Biochemist: The target is an HD family hydrolase, with this sequence: MPYIQTLSGKHINYIDIQHDDIVIEDIATALSHICRFAGHLPEFYSVAQHSVLVSQLVPAEFALEALLHDAPEAYCQDIPAPLKRLLPDYQRVEAYVDSVIRAKFGLPAHQHPTVKYADLVMLGTERRDLEIDDGTVWPVLEGIPPTDMFTIIPLRPGQAYGLFMARFNELMEIRKCA

The starting minibinder is: GEITEYRRELLELMEEKFGDNPELFYMAFRLISRASNIEKLRALREAVENAKDEEELREAFRALR

Modelled complex:
Amino acid sequence: MPYIQTLSGKHINYIDIQHDDIVIEDIATALSHICRFAGHLPEFYSVAQHSVLVSQLVPAEFALEALLHDAPEAYCQDIPAPLKRLLPDYQRVEAYVDSVIRAKFGLPAHQHPTVKYADLVMLGTERRDLEIDDGTVWPVLEGIPPTDMFTIIPLRPGQAYGLFMARFNELMEIRKCA
Amino acid sequence: GEITEYRRELLELMEEKFGDNPELFYMAFRLISRASNIEKLRALREAVENAKDEEELREAFRALR
Repeated sequence: MPYIQTLSGKHINYIDIQHDDIVIEDIATALSHICRFAGHLPEFYSVAQHSVLVSQLVPAEFALEALLHDAPEAYCQDIPAPLKRLLPDYQRVEAYVDSVIRAKFGLPAHQHPTVKYADLVMLGTERRDLEIDDGTVWPVLEGIPPTDMFTIIPLRPGQAYGLFMARFNELMEIRKCA
Repeated sequence: GEITEYRRELLELMEEKFGDNPELFYMAFRLISRASNIEKLRALREAVENAKDEEELREAFRALR
């Protein structure tokens, strides 16, 4: 009753998650299957791809945190902020899941402001590149320009999975050599 | 637009030819998405088309960085 089964066969109990229940391949798989913007896009664009791109907008020391900043969504889904605000029990569970993931991968308990800023830059870049800009002002993006570093090319789930895993492995190698 | 569609086609070619290698796909993806002009994209396409194996492609990509 109180658990879900992941693709790797782990049982996730949302009130008592074990360290070994968190497997990066499960996160990458789930995030690659979740469409951003609750699916309100002309074509599929995954949380996995979003996560990789955000990791490219921060200094190397924050890149793993940036890659994993939406990892709780692998277990909790991507709930729009207005809806999430109405769901305090969900917010508590999501925060717990986030804390377990952060501990698993040696990340700080609190999100660094640099990661938050990069996420907003990416939101603006997604608005520019994913055909969802209707000319209305988004106050959250005021003063935050999109990046010129790249143009977003939406990927299929399998491509996004591979991209996520390749980035994760790259960043884990960097940590070994630091 | 037209450059965006060229990038999509190039990623499809990359996956068709070398799709079992996520690390190589990631290298290609970064280069293709960051290419700001058609000359760079044509050079990348030539590298993908001409490479006989993954090692030749990696060398070509390093030269095009």

Structural biologist: Every structure here, and every gain, loss or lack of change, is a computed estimate rather than a measurement.

Biochemist: In the model, do the binder replacements E15->T and P22->T tighten or loosen the complex?

Structural biologist: They loosen it greatly. In helix 1, T15 keeps the glutamate's hydrogen bond to target Q159 but loses its packing there and its salt bridge to target R156. In helix 2, T22 rests against target G162 as proline does. Neither replacement can be blamed alone.

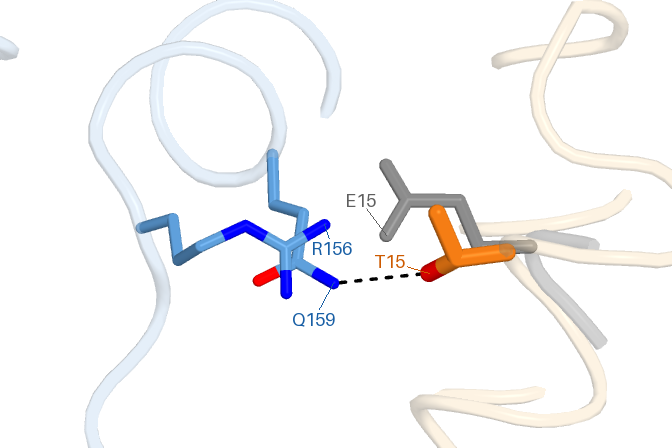
E15->T near target R156 and Q159, with the old side chain gray, the new one orange and target residues blue. These views use one predicted model apiece and draw its polar contacts as dashes; a bond that most other predictions lack is treated as absent in the text.

Biochemist: What happens to binding with R7->H and Y26->F?

Structural biologist: It likely goes down. H7, like the arginine, touches target I153. In helix 2, F26 still lies against target L163, A166 and R167 and adds V52, but without a hydroxyl it loses the hydrogen bonds to Q56 and E170. That may be the cost, though H7 could contribute.

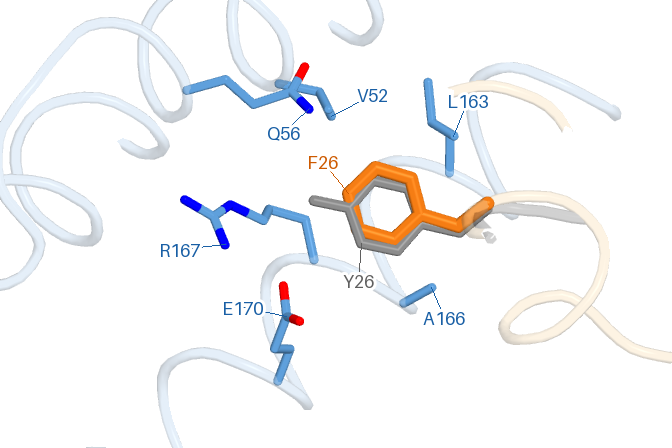
Y26->F among target V52, Q56, L163, A166, R167 and E170.

Biochemist: Does binding survive L11->V and E15->S intact?

Structural biologist: Yes, and it is predicted to improve, so this becomes the baseline. V11 keeps the contact with target I153, and S15 keeps the hydrogen bond to target Q159 while giving up the R156 salt bridge, which is evidently dispensable. Binder F25 now also reaches target L163, and binder F29 reaches I153. Smaller side chains on helix 1 may let those rings settle closer.

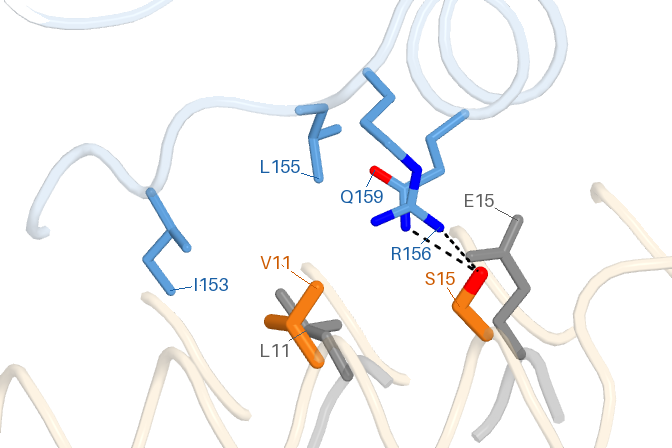
L11->V and E15->S beside target I153, L155, R156 and Q159.

Biochemist: Tell me what E12->Y and P22->N do to affinity.

Structural biologist: They lower it in the prediction. Uncharged Y12 loses the glutamate's salt bridge to target R156, and N22 loses the contact with target G162. Neither finds a steady partner, so either loss could matter.

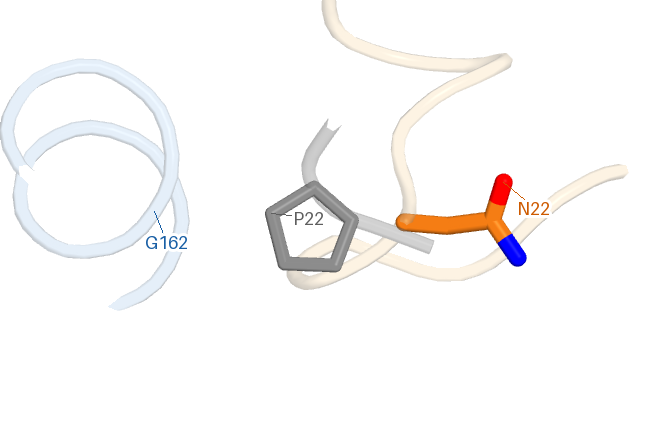
P22->N near target G162.

Biochemist: Does F25->I compromise recognition of the target?

Structural biologist: Yes, severely, in the prediction, and the model cannot place the binder with confidence. In the baseline, this helix 2 ring lies across target L155, Q159 and L163. Isoleucine is also hydrophobic, but shorter and branched, so the ring's reach and flat face probably matter.

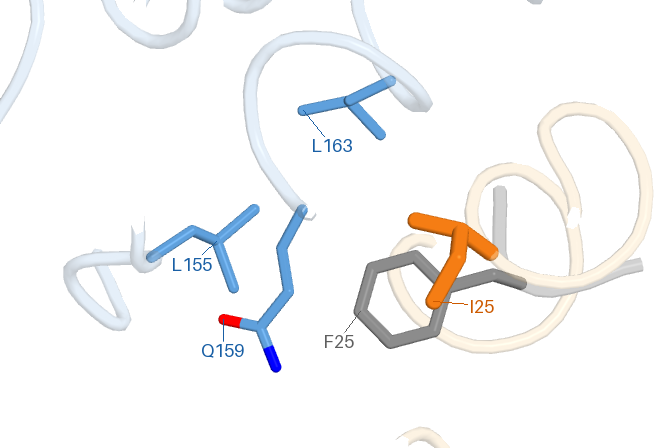
F25->I beside target L155, Q159 and L163.

Biochemist: Do F29->L and R30->Q tighten or loosen the modelled complex?

Structural biologist: They loosen it sharply, leaving no reliable arrangement to inspect. Baseline F29 nestles against target I153, L155 and L163, whereas R30 only grazes target Q56 and E170. I suspect the lost ring, but the pair doesn't isolate it.

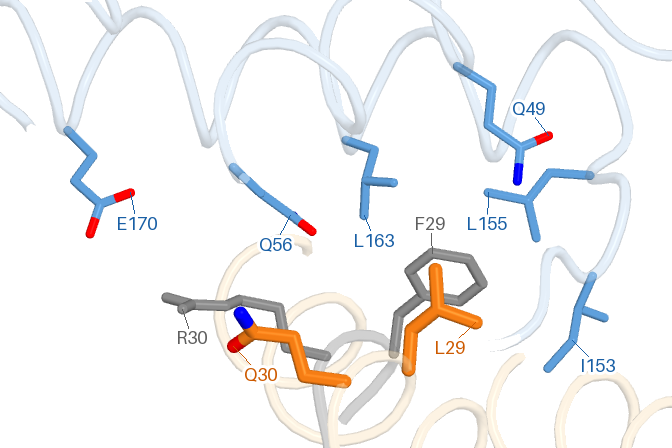
F29->L and R30->Q near target Q49, Q56, I153, L155, L163 and E170.

Biochemist: What happens to binding in the F29->Y variant?

Structural biologist: It likely goes up a great deal, and this becomes the baseline. Y29 keeps the ring's hydrophobic contacts and adds hydrogen bonds to target Q49 and the backbone of target I153. Binder R34 also gains one to target Q56. Tyrosine seems to suit a greasy patch with polar partners at its edge.

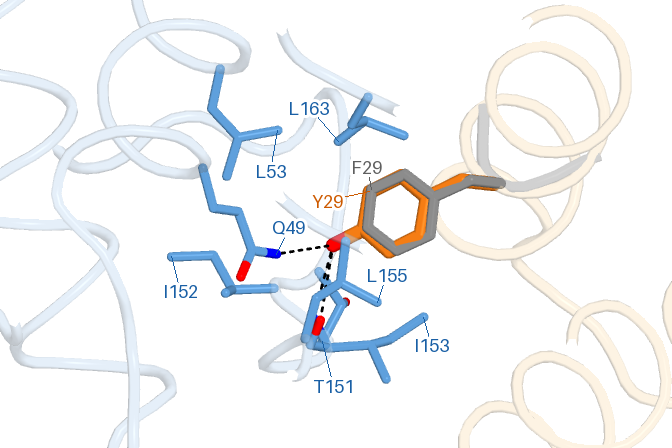
F29->Y among target Q49, L53, I153, L155 and L163.

Biochemist: Does binding survive R8->K intact?

Structural biologist: Yes, it is predicted to stay about the same. Lysine preserves helix 1's salt bridge to target E43, so either long cation appears to serve. The baseline keeps R8.

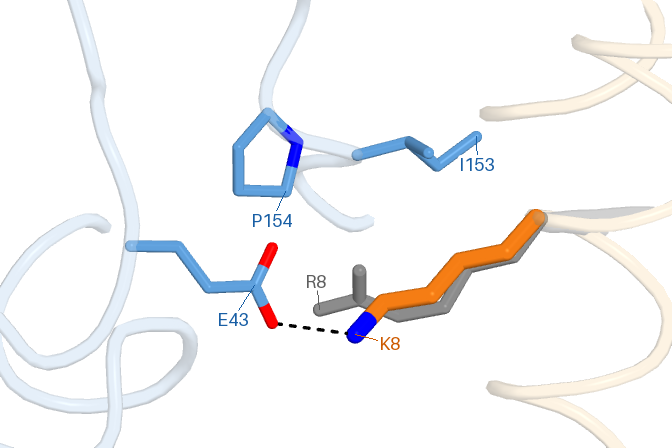
R8->K near target E43, I153 and P154.

Biochemist: Tell me what E46->A does to affinity.

Structural biologist: It leaves predicted affinity essentially unchanged, and isn't kept. Neither side chain at this helix 3 position steadily touches the target.

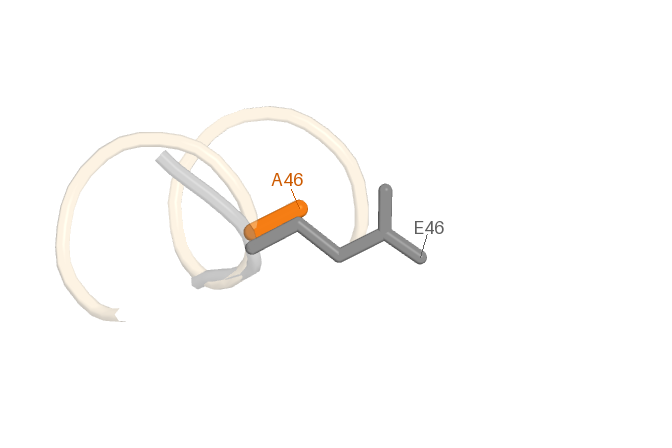
E46->A, with no target residue close enough to draw.

Biochemist: Do T4->K and P22->H compromise recognition?

Structural biologist: No, modelled recognition improves, and both join the baseline. Threonine has no steady partner, but the longer, positive K4 reaches from helix 1 to form a salt bridge with target E131. H22 keeps the contact with target G162 and adds Y161. Either or both could explain the gain.

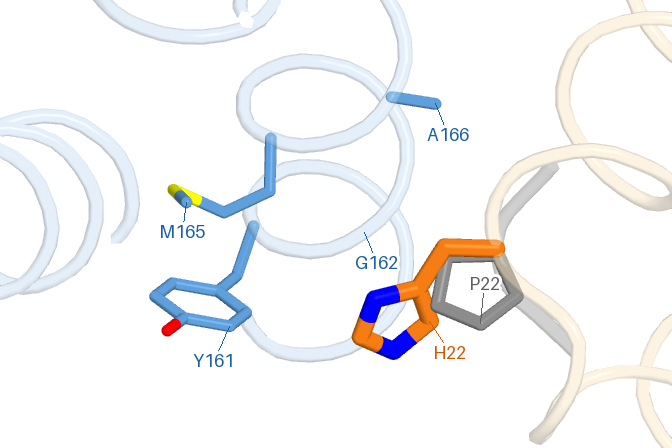
P22->H beside target Y161, G162, M165 and A166.

Biochemist: In the model, does Y29->T tighten or loosen the complex?

Structural biologist: It loosens it. T29 touches only target L163, losing the packing on I153 and L155 and both hydrogen bonds. Binder I32 and S33 pick up contact with I153, apparently without compensating. Threonine's hydroxyl is probably too near the backbone to do tyrosine's job.

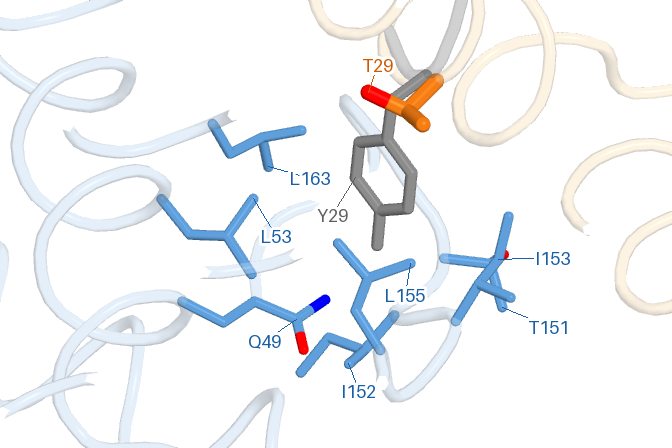
Y29->T among target Q49, L53, I153, L155 and L163.

Biochemist: What happens to binding with S36->D and R62->E?

Structural biologist: It likely stays put, and the baseline stands. Position 36 is in a loop and 62 in helix 4, and neither holds a target contact before or after, which may be why the added negative charge matters little.

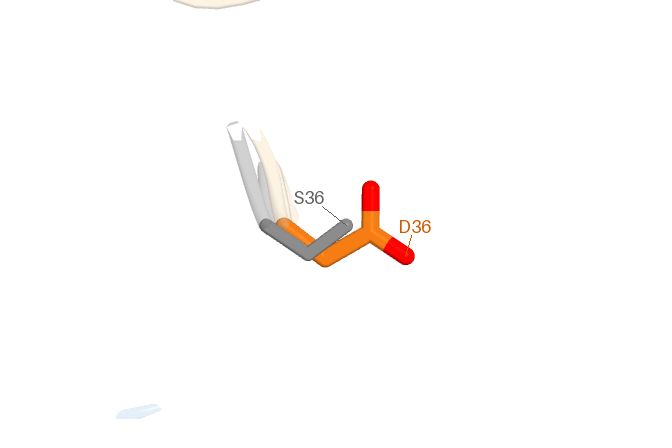
S36->D, with no target residue in drawing range.

Biochemist: Does binding survive L44->I intact?

Structural biologist: Yes, the prediction hardly moves. This exchanges similar hydrophobic side chains in helix 3, neither in steady contact with the target. L44 stays.

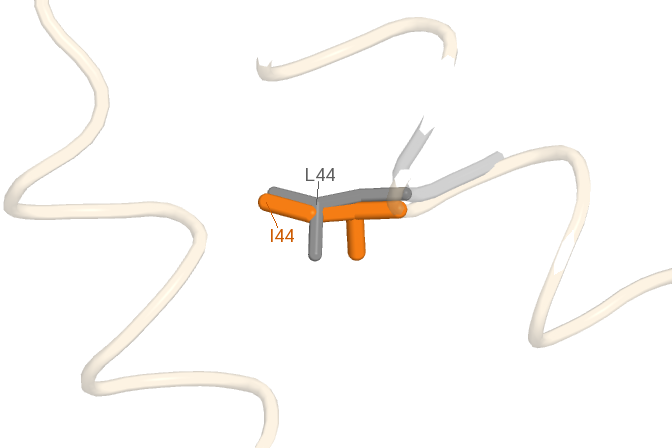
L44->I, with no target residue near enough to show.

Biochemist: Tell me what I38->M does to affinity.

Structural biologist: Computed affinity is about the same, so I38 stays. Neither residue at this helix 3 site engages the target. Binder Y26 loses its hydrogen bond to target E170, suggesting that bond is not essential.

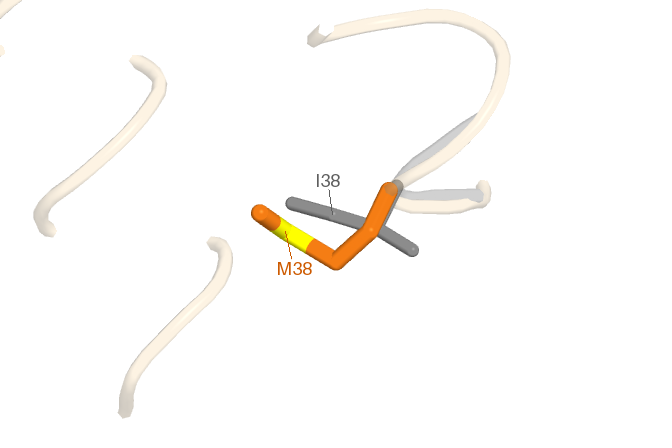
I38->M, with no target residue close enough to draw.

Biochemist: Does I3->M together with I38->M compromise recognition?

Structural biologist: No, predicted recognition is essentially unaffected. Position 3 is on helix 1 but, like 38, has no lasting target contact as isoleucine or methionine. Neither is carried forward.

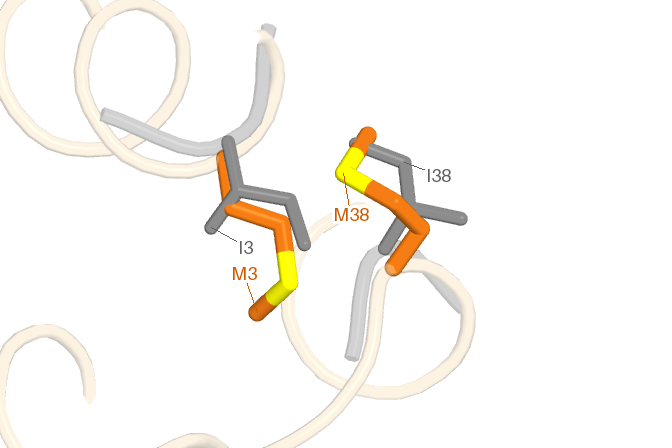
I3->M and I38->M, with no target residue in drawing range.

Biochemist: Do V11->S and F25->N tighten or loosen the modelled complex?

Structural biologist: They loosen it greatly. S11 leaves target I153 and only brushes L155 and Q159, while N25 scarcely reaches target L163. Binder E12 and S15 also lose their hydrogen bonds to Q159. Small polar side chains probably cover this hydrophobic surface poorly.

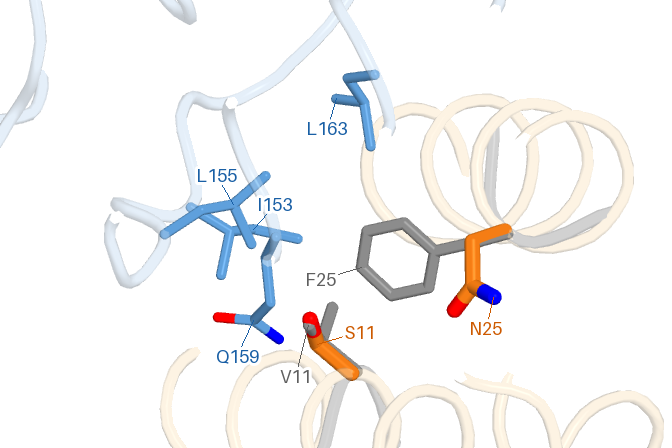
V11->S and F25->N near target I153, L155, Q159 and L163.

Biochemist: What happens to binding with R8->H and V11->A?

Structural biologist: It likely goes down. Histidine, shorter and mostly neutral, loses the salt bridge to target E43 and only skims I153. Alanine gives up valine's packing on I153 and just grazes target Q159. Both losses are plausible causes.

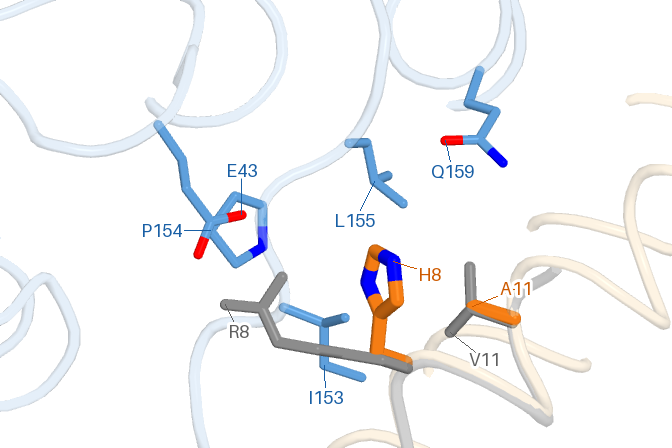
R8->H and V11->A near target E43, I153, P154, L155 and Q159.

Biochemist: Which design comes out best overall?

Structural biologist: The one carrying T4->K, L11->V, E15->S, P22->H and F29->Y. It is predicted to bind far better than the start, with a confidently modelled interface. Its sequence is: GEIKEYRRELVELMSEKFGDNHELFYMAYRLISRASNIEKLRALREAVENAKDEEELREAFRALR

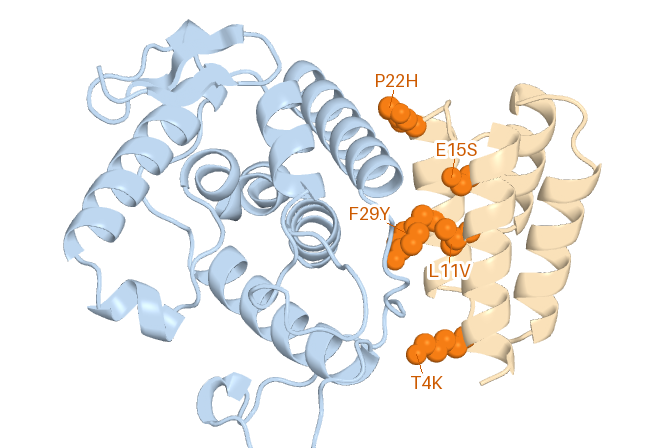
The whole final complex, with the target pale blue, the binder pale orange and side chains that differ from the start as orange spheres.

Biochemist: So what does this target want from a binder?

Structural biologist: The predictions favor aromatic rings from helix 2 over target I153, L155 and L163. The clearest single-replacement evidence is for phenylalanine at binder position 25 and tyrosine at 29, which also hydrogen-bonds to target Q49 and the I153 backbone. Y26 adds packing and a hydrogen bond to target Q56, while binder S33 and R34 hold the target's M149 to T151 loop.

On helix 1, they favor long cations at 4 and 8 facing target E131 and E43, glutamate at 12 facing R156, valine at 11 against I153, and serine at 15 beside Q159. Histidine at 22 suits target Y161 and G162. These preferences rest largely on paired replacements, so each is less certain.

They argue against removing the rings at 25 and 29 and, more tentatively, against shrinking 11 below valine or removing the charges at 8 and 12. The replacements tried outside the interface bring no clear predicted gain.